The target was a bacterial CBS domain protein: MKNWKNVLINSDLSLQDAIKILDKEALRIVLIVDENKKLLGTLTDGDVRRALMQNKGLAISVNEVMSSKPKVAHANWTKERMLLEMEKYELLHLPIVDEQGILVGLETVHGLLEKPKI

The starting binder was a nanobody, numbered sequentially along its chain: QVQLVESGGGSVQAGGSLRLSCAASGKTSSLKMMGWFRQAPGKEREGVAALSTLLDITYYADSVKGRFTVSLDNAKNTVYLQMNSLKPEDTALYYCAAVEIYYPNGLKESYYDYWGQGTQVTVSA

This is the structural model for those sequences.
């Protein structure tokens, strides 16, 4: 199942509604996209915590609190390269985009660790 | 990828009720919002009612609040519009619409990518 498609949101969505998606989906991230599904940013539990610590209300748009320059993988990357990037930056989530920046997937630490271990 | 087919339109006297259905088929698991729009003769298409498939959020135009109810049957991939206390001004072609992205206002026509062909509702005085 491709659960990353369940967390696509418009940048004008309120922080409150984004939190509802974070709470209901087990992915712990929402992906901010334009109408063509080009990735604009990401929002995690950490971003929500920082917004609350800065006294930002729940009615503000996610555009004001999202990570607008997230680390991404590209569709031609190997799983090994994705793992190295995630380890280097201590990432739990790595969005995957094509050459036009269109979201095509999401790699997670769980997904990478399902590979056989030696 | 997604096909929407409306049904349940017809003629009814003022004060009556109708229930519209919109059956979705194709890649429906990615749909995040579904809604109903209407276009009366000589008027622009307007949002009537919409829902988020996950967030338990519904949207209603002020002109239909308390009279219309939008609901979703996930098992049948079907959204409904229950229309009660119908008025002649509710006469219009009613369209079902859907989209794969969560938006803040479900009644804005430009948010929706998938559209049905429409079903006619006529309310006589």
């Amino acid at each position: 199942m491709k659960n990353w498609k369940n967390v696509l949101i418009n940048s004008d969505l309120s922080l409150q509604d984004a939190i509802k998606i974070l709470d209901k989906e087990a992915l712990r991230i929402v992906l901010i996209v334009d109408e063509n599904k080009k990735l604009l940013g990401t929002l995690t539990d950490g971003d929500v915590r920082r917004a609350l610590m800065q006294n930002k209300g729940l009615a503000i748009s996610v555009n004001e609190v999202m990570s607008s320059k997230p680390k991404v993988a590209h569709a031609n990357w190997t799983k090994e390269r994705m793992l190295l990037e995630m380890e280097k930056y201590e990432l739990l989530h790595l969005p995957i985009v094509d050459e036009q920046g269109i979201l095509v997937g999401l790699e997670t630490v769980h997904g990478l660790l399902e590979k056989p271990k030696i | 990828q997604v096909q929407l087919v409306e049904s349940g339109g017809g003629s009814v006297q003022a004060g009556g009720s109708l229930r519209l259905s919109c059956a979705a088929s194709g890649k429906t698991s990615s749909l995040k919002m579904m809604g109903w729009f209407r276009q009366a003769p000589g008027k622009e298409r307007e949002g009537v009612a919409a829902l988020s498939t996950l967030l338990d959020i519904t949207y209603y135009a002020d002109s239909v609040k308390g009279r219309f109810t939008v609901s979703l049957d996930n098992a049948k991939n079907t959204v409904y519009l229950q229309m009660n206390s119908l008025k002649p001004e509710d006469t219009a072609l009613y369209y079902c619409a859907a989209v794969e992205i969560y938006y803040p206002n479900g009644l804005k026509e430009s948010y929706y990518d998938y559209w049905g062909q429409g079903t006619q509702v006529t309310v006589s005085a």

All structures and binding effects described here were computed, and none was measured experimentally.

## Step 1: positions 32, 102 and 103

Changing the binder from K to L at position 32, Y to K at position 102 and Y to F at position 103 sent predicted binding sharply downward. Binder K32 had hydrogen-bonded to target N6, while Y102, in CDR3, had paired backbones with target L8 and N10 and rested against I9, L13 and I21. A charge may have suited that greasy patch poorly, but the variant could not be placed reliably. The starting design remained the baseline.

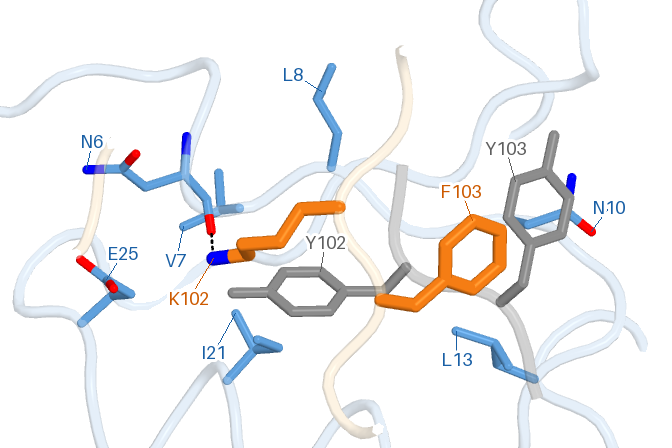
Y to K at position 102 and Y to F at position 103 near target L8, N10 and I21, with old side chains gray, new ones orange and target residues blue. Each close-up shows one of several predicted models, with close polar atoms joined by dashes; the text counts only contacts that most of the models share.

## Step 2: positions 54, 55 and 104

With L to Y at position 54, L to E at position 55 and P to F at position 104, predicted binding suffered badly. The CDR2 leucines had lain against target K20, I21 and K24, and the CDR3 proline against target N10, D12 and L13. No dependable pose emerged, leaving the cause open.

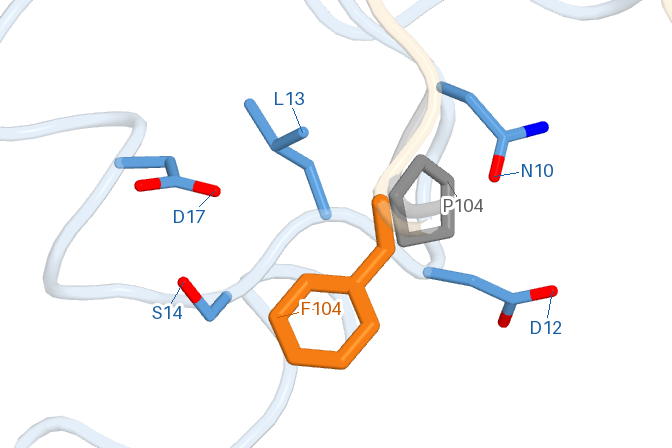
P to F at position 104, overlaid on the earlier pose, near target N10, D12 and L13.

## Step 3: positions 32, 57 and 104

The edits K to N at position 32, I to T at position 57 and P to K at position 104 gave a binder predicted to be tighter than the baseline. Binder N32 hydrogen-bonded to the backbone of target K5, and K104 made a backbone hydrogen bond with target D12, an acidic neighbor that plausibly suited lysine. Binder T57 had no lasting contact, while S30 gained contacts with target K5 and N6. No edit could be credited alone, and all three entered the baseline.

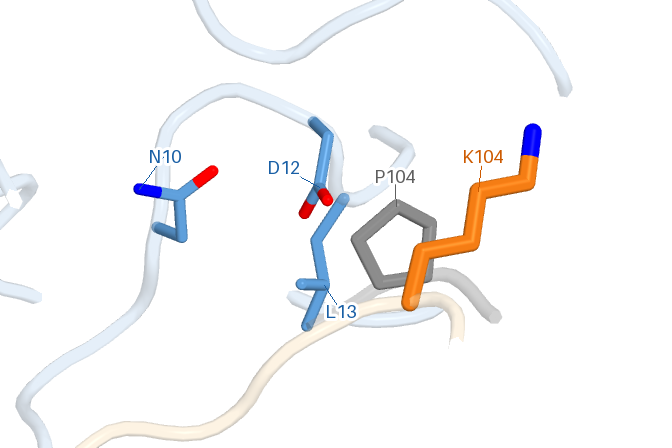
P to K at position 104, near target N10, D12 and L13.

## Step 4: position 54

Changing L to G at position 54 moved predicted binding upward. The leucine had pressed against target I21 and K24, whereas glycine only grazed K24. Lost packing did not explain a gain, though glycine may have eased strain in CDR2. The edit was carried forward.

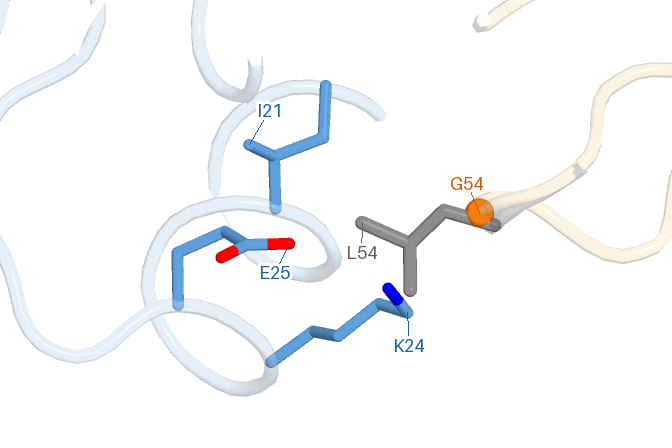
L to G at position 54, near target I21, K24 and E25.

## Step 5: positions 29, 100 and 102

With S to R at position 29, E to T at position 100 and Y to N at position 102, modelled binding suffered. Binder R29 only brushed the target, and T100 gave up the glutamate's salt bridges to target K5 and K37. Binder N102 added hydrogen bonds but set a polar group against target I9 and I21. Either cost could have outweighed the new bonds.

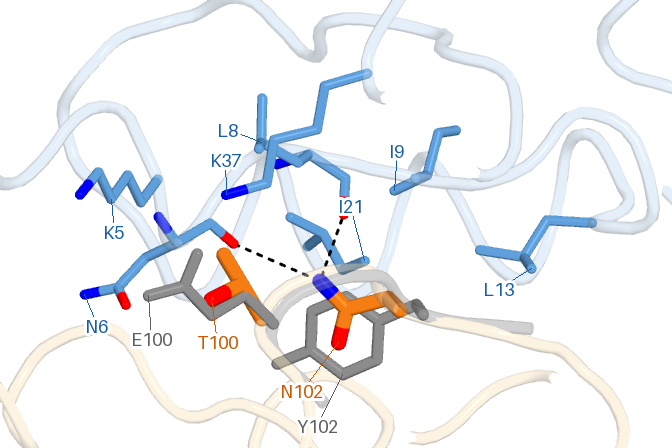
Y to N at position 102 and E to T at position 100, near target K5, I9, I21 and K37.

## Step 6: positions 30, 54 and 103

The edits S to I at position 30, G to D at position 54 and Y to F at position 103 gave a binder expected to be looser than the baseline. Binder I30 lost the serine's hydrogen bond to target N6, while F103 kept the tyrosine's contacts. Binder D54 formed a salt bridge with target K24 but also approached target E25, where repulsion may have offset the attraction.

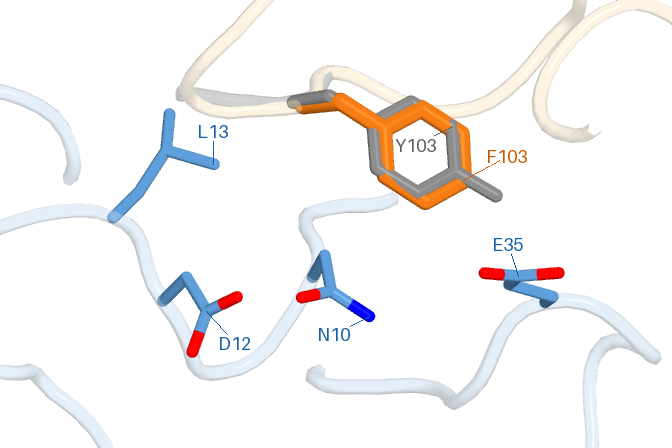
Y to F at position 103, near target N10 and E35.

## Step 7: position 104

Changing K to R at position 104 left predicted binding about level. Arginine hydrogen-bonded to the backbones of target D12 and A59 and reached S14, but binder E100 lost its salt bridge to target K5. Gains and losses may have balanced, and the baseline kept lysine.

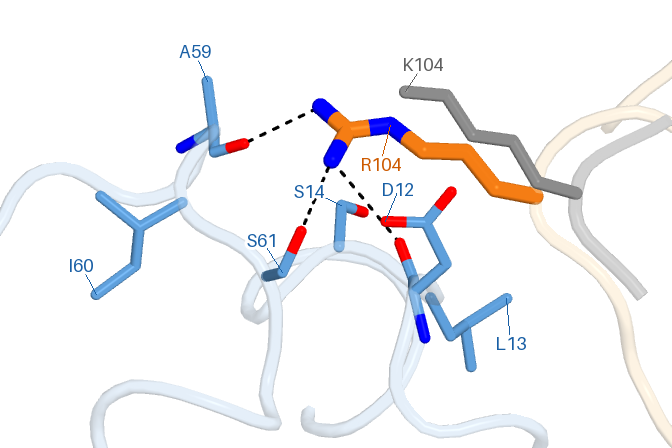
K to R at position 104, near target D12, S14 and A59.

## Step 8: position 103

As for Y to F at position 103, computed binding was essentially unaffected. Both rings lay against target N10 and E35, suggesting that the hydroxyl contributed little and that the losses in steps 1 and 6 came from the accompanying edits. Tyrosine stayed.

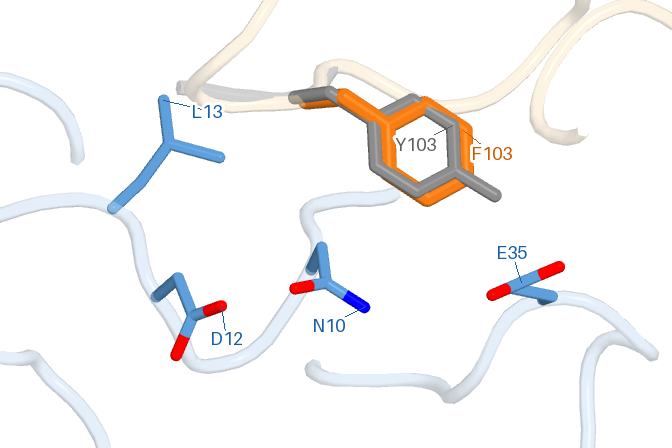
Y to F at position 103, beside target N10, D12, L13 and E35.

## Step 9: positions 54, 55 and 100

The edits G to Q at position 54, L to V at position 55 and E to L at position 100 gave a binder predicted to be far looser than the baseline. Binder Q54 scarcely met the target, and the shorter V55 no longer reached target D17. Binder L100 could not form salt bridges with target K5 and K37, a plausible cost shared with step 5.

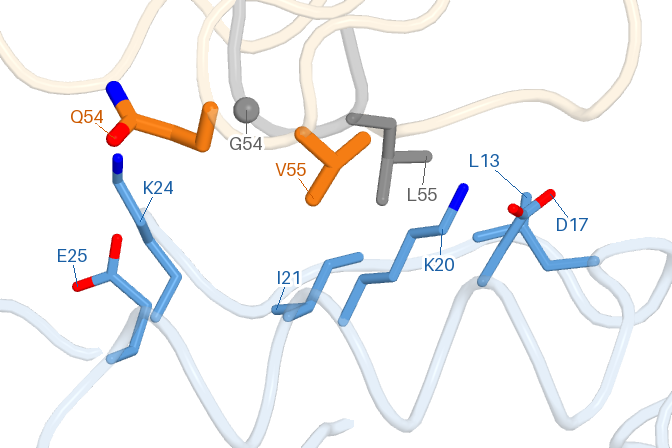
L to V at position 55 and G to Q at position 54, near target D17, K20, I21 and K24.

## Step 10: positions 54, 100 and 102

Changing G to Y at position 54, E to L at position 100 and Y to W at position 102 drove predicted binding steeply downward. Binder Y54 leaned on target K20 and K24, and W102 kept the backbone pairing while reaching target L13. However, the glutamate's salt bridges vanished, as did CDR1 contacts with target K5. Extra aromatic packing apparently could not compensate.

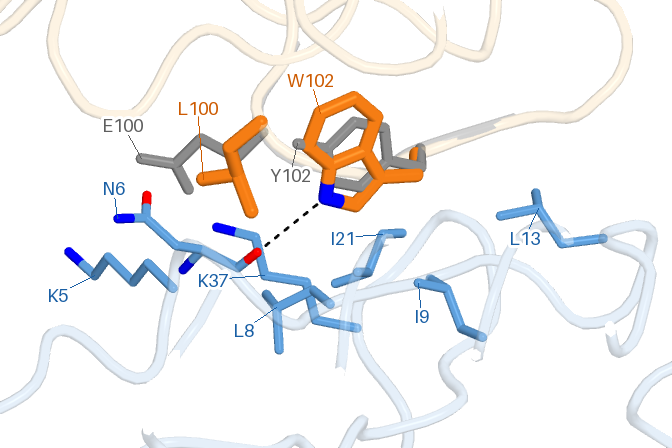
Y to W at position 102 and E to L at position 100, near target K5, L13 and K37.

## Step 11: positions 32, 102 and 110

With N to A at position 32, Y to L at position 102 and S to Y at position 110, modelled binding suffered greatly. Binder A32 lost the hydrogen bond to the backbone of target K5, and Y110 found no stable partner. Binder L102 retained the backbone pairing and nonpolar contacts, although its neighbor I101 slipped off target L8. The missing amide, the missing ring or both may have mattered.

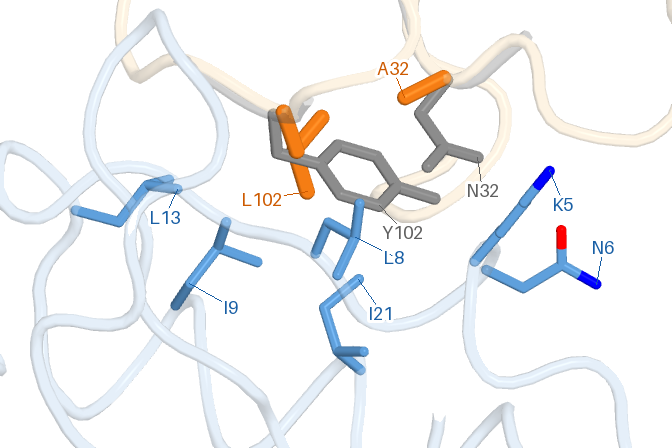
Y to L at position 102 and N to A at position 32, near target K5, L8 and I21.

## Step 12: position 53

The edit T to I at position 53 gave a binder predicted to be on par with the baseline. Threonine had made no persistent contact, and isoleucine merely skimmed target K24, consistent with a peripheral position. Elsewhere, hydrogen bonds to target N6 appeared and the salt bridge to target K5 disappeared. The baseline was unchanged.

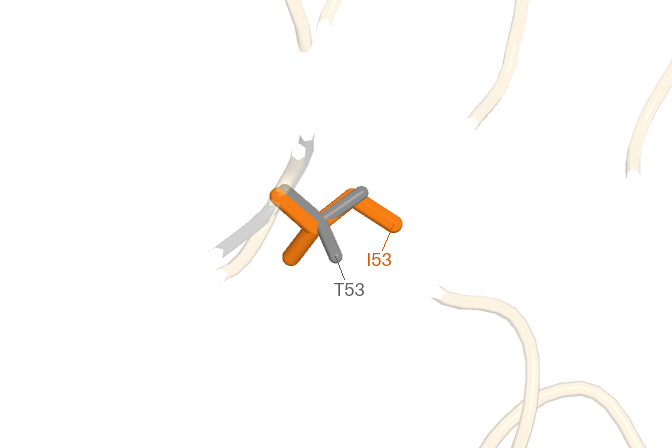
T to I at position 53, with no target residue near enough to draw.

## Step 13: positions 54, 101 and 104

Changing G to L at position 54, I to V at position 101 and K to G at position 104 sent predicted binding far downward. Leucine reversed the favorable edit of step 4. The smaller binder V101 lost touch with target E35, and G104 lost the hydrogen bond and packing with target D12. New salt bridges elsewhere did not rescue the design.

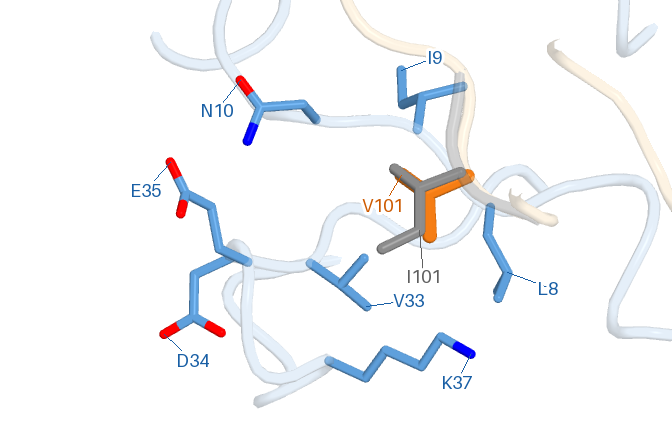
I to V at position 101, near target L8, V33 and E35.

## Step 14: positions 30, 53 and 104

With S to D at position 30, T to I at position 53 and K to R at position 104, predicted binding improved. Binder D30 formed a salt bridge with target K5, which binder E100 released. Binder R104 again reached target D12, S14 and A59, while I53 made no sustained contact. Since the edits at positions 53 and 104 had each been neutral alone, the aspartate or the combination probably supplied the gain. All three joined the baseline.

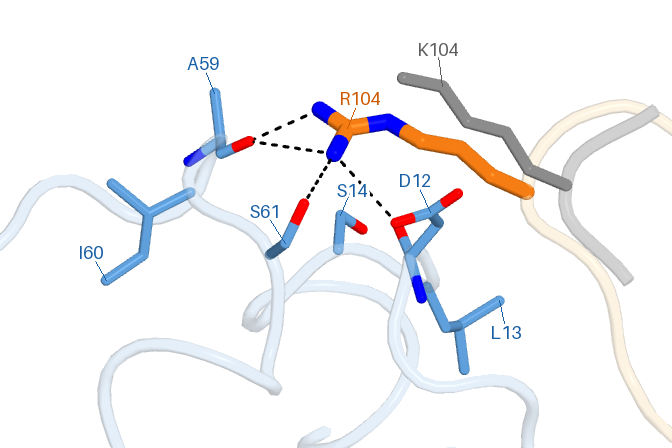
K to R at position 104, beside target D12, S14 and A59.

## Step 15: positions 29, 30 and 103

The edits S to T at position 29, D to L at position 30 and Y to R at position 103 gave a binder expected to be much looser than the baseline. Binder T29 preserved the backbone hydrogen bond to target N6, but L30 forfeited the salt bridge to target K5. Binder R103 still touched target N10, without an aromatic ring. The lost charge pair and the lost ring were both plausible causes.

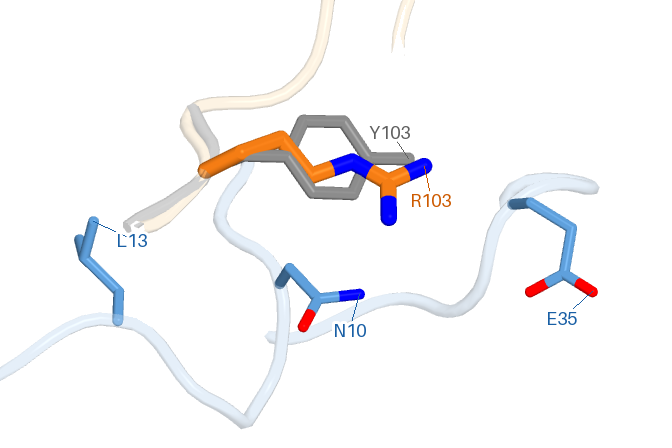
Y to R at position 103, near target N10, L13 and E35.

## Step 16: positions 101, 102 and 103

Changing I to L at position 101, Y to F at position 102 and Y to I at position 103 moved predicted binding strongly downward. The backbone pairing survived, but binder L101 lost target E35, F102 lost target L13, and CDR1 lost hydrogen bonds to target N6. This stretch of CDR3 seemed to need more than hydrophobicity, perhaps a particular shape.

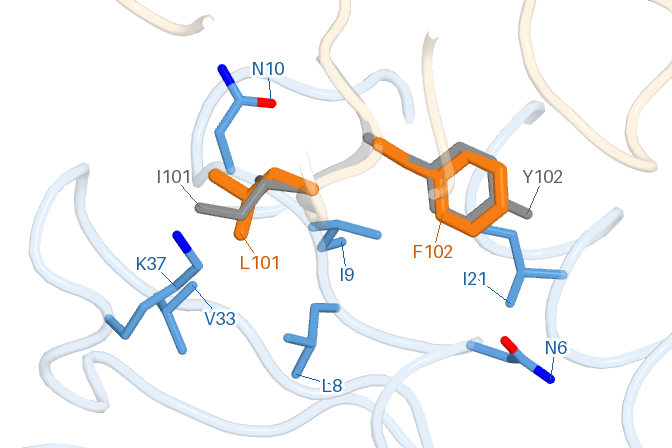
Y to F at position 102 and I to L at position 101, near target L8, I9, I21 and V33.

## What the predictions favored

The best design came from step 14 and was predicted to bind far better than the start: QVQLVESGGGSVQAGGSLRLSCAASGKTSDLNMMGWFRQAPGKEREGVAALSIGLDTTYYADSVKGRFTVSLDNAKNTVYLQMNSLKPEDTALYYCAAVEIYYRNGLKESYYDYWGQGTQVTVSA

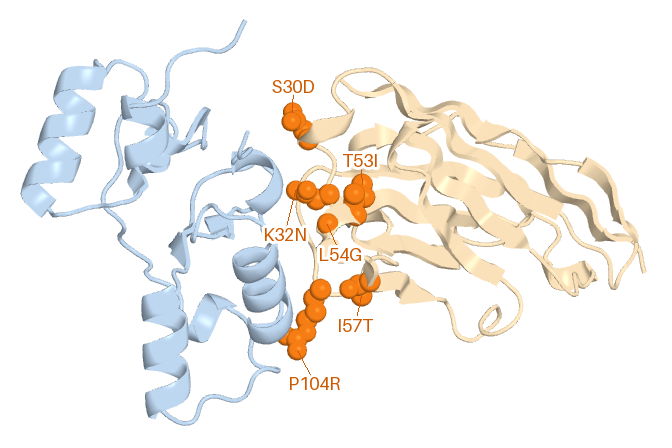
The whole final complex, with the target pale blue, the binder pale orange and side chains that differ from the start as orange spheres.

The predictions favored an interface centered on CDR3. Binder I101 fitted against target L8, I9, N10, V33 and E35, while Y102 paired backbones with target L8 and N10 and covered I9, L13 and I21. Beside them, the preferred designs had an aromatic ring, Y or F, at position 103 and a long basic side chain, K or R, at position 104 near target D12.

Around this core, the models favored acids facing lysines, with binder D30 at target K5 and binder E100 at target K37. They also favored a hydrogen-bonding asparagine at binder position 32, leucine at position 55 against target D17, K20 and I21, and glycine at position 54. Binder position 53 accepted either T or I.

The changes to avoid, by these predictions, were removing those acids, enlarging position 54 and replacing binder I101 or Y102, even conservatively. Most of these preferences came from combined edits, so they were less certain than the predicted benefit of glycine over leucine at position 54, which was tested alone.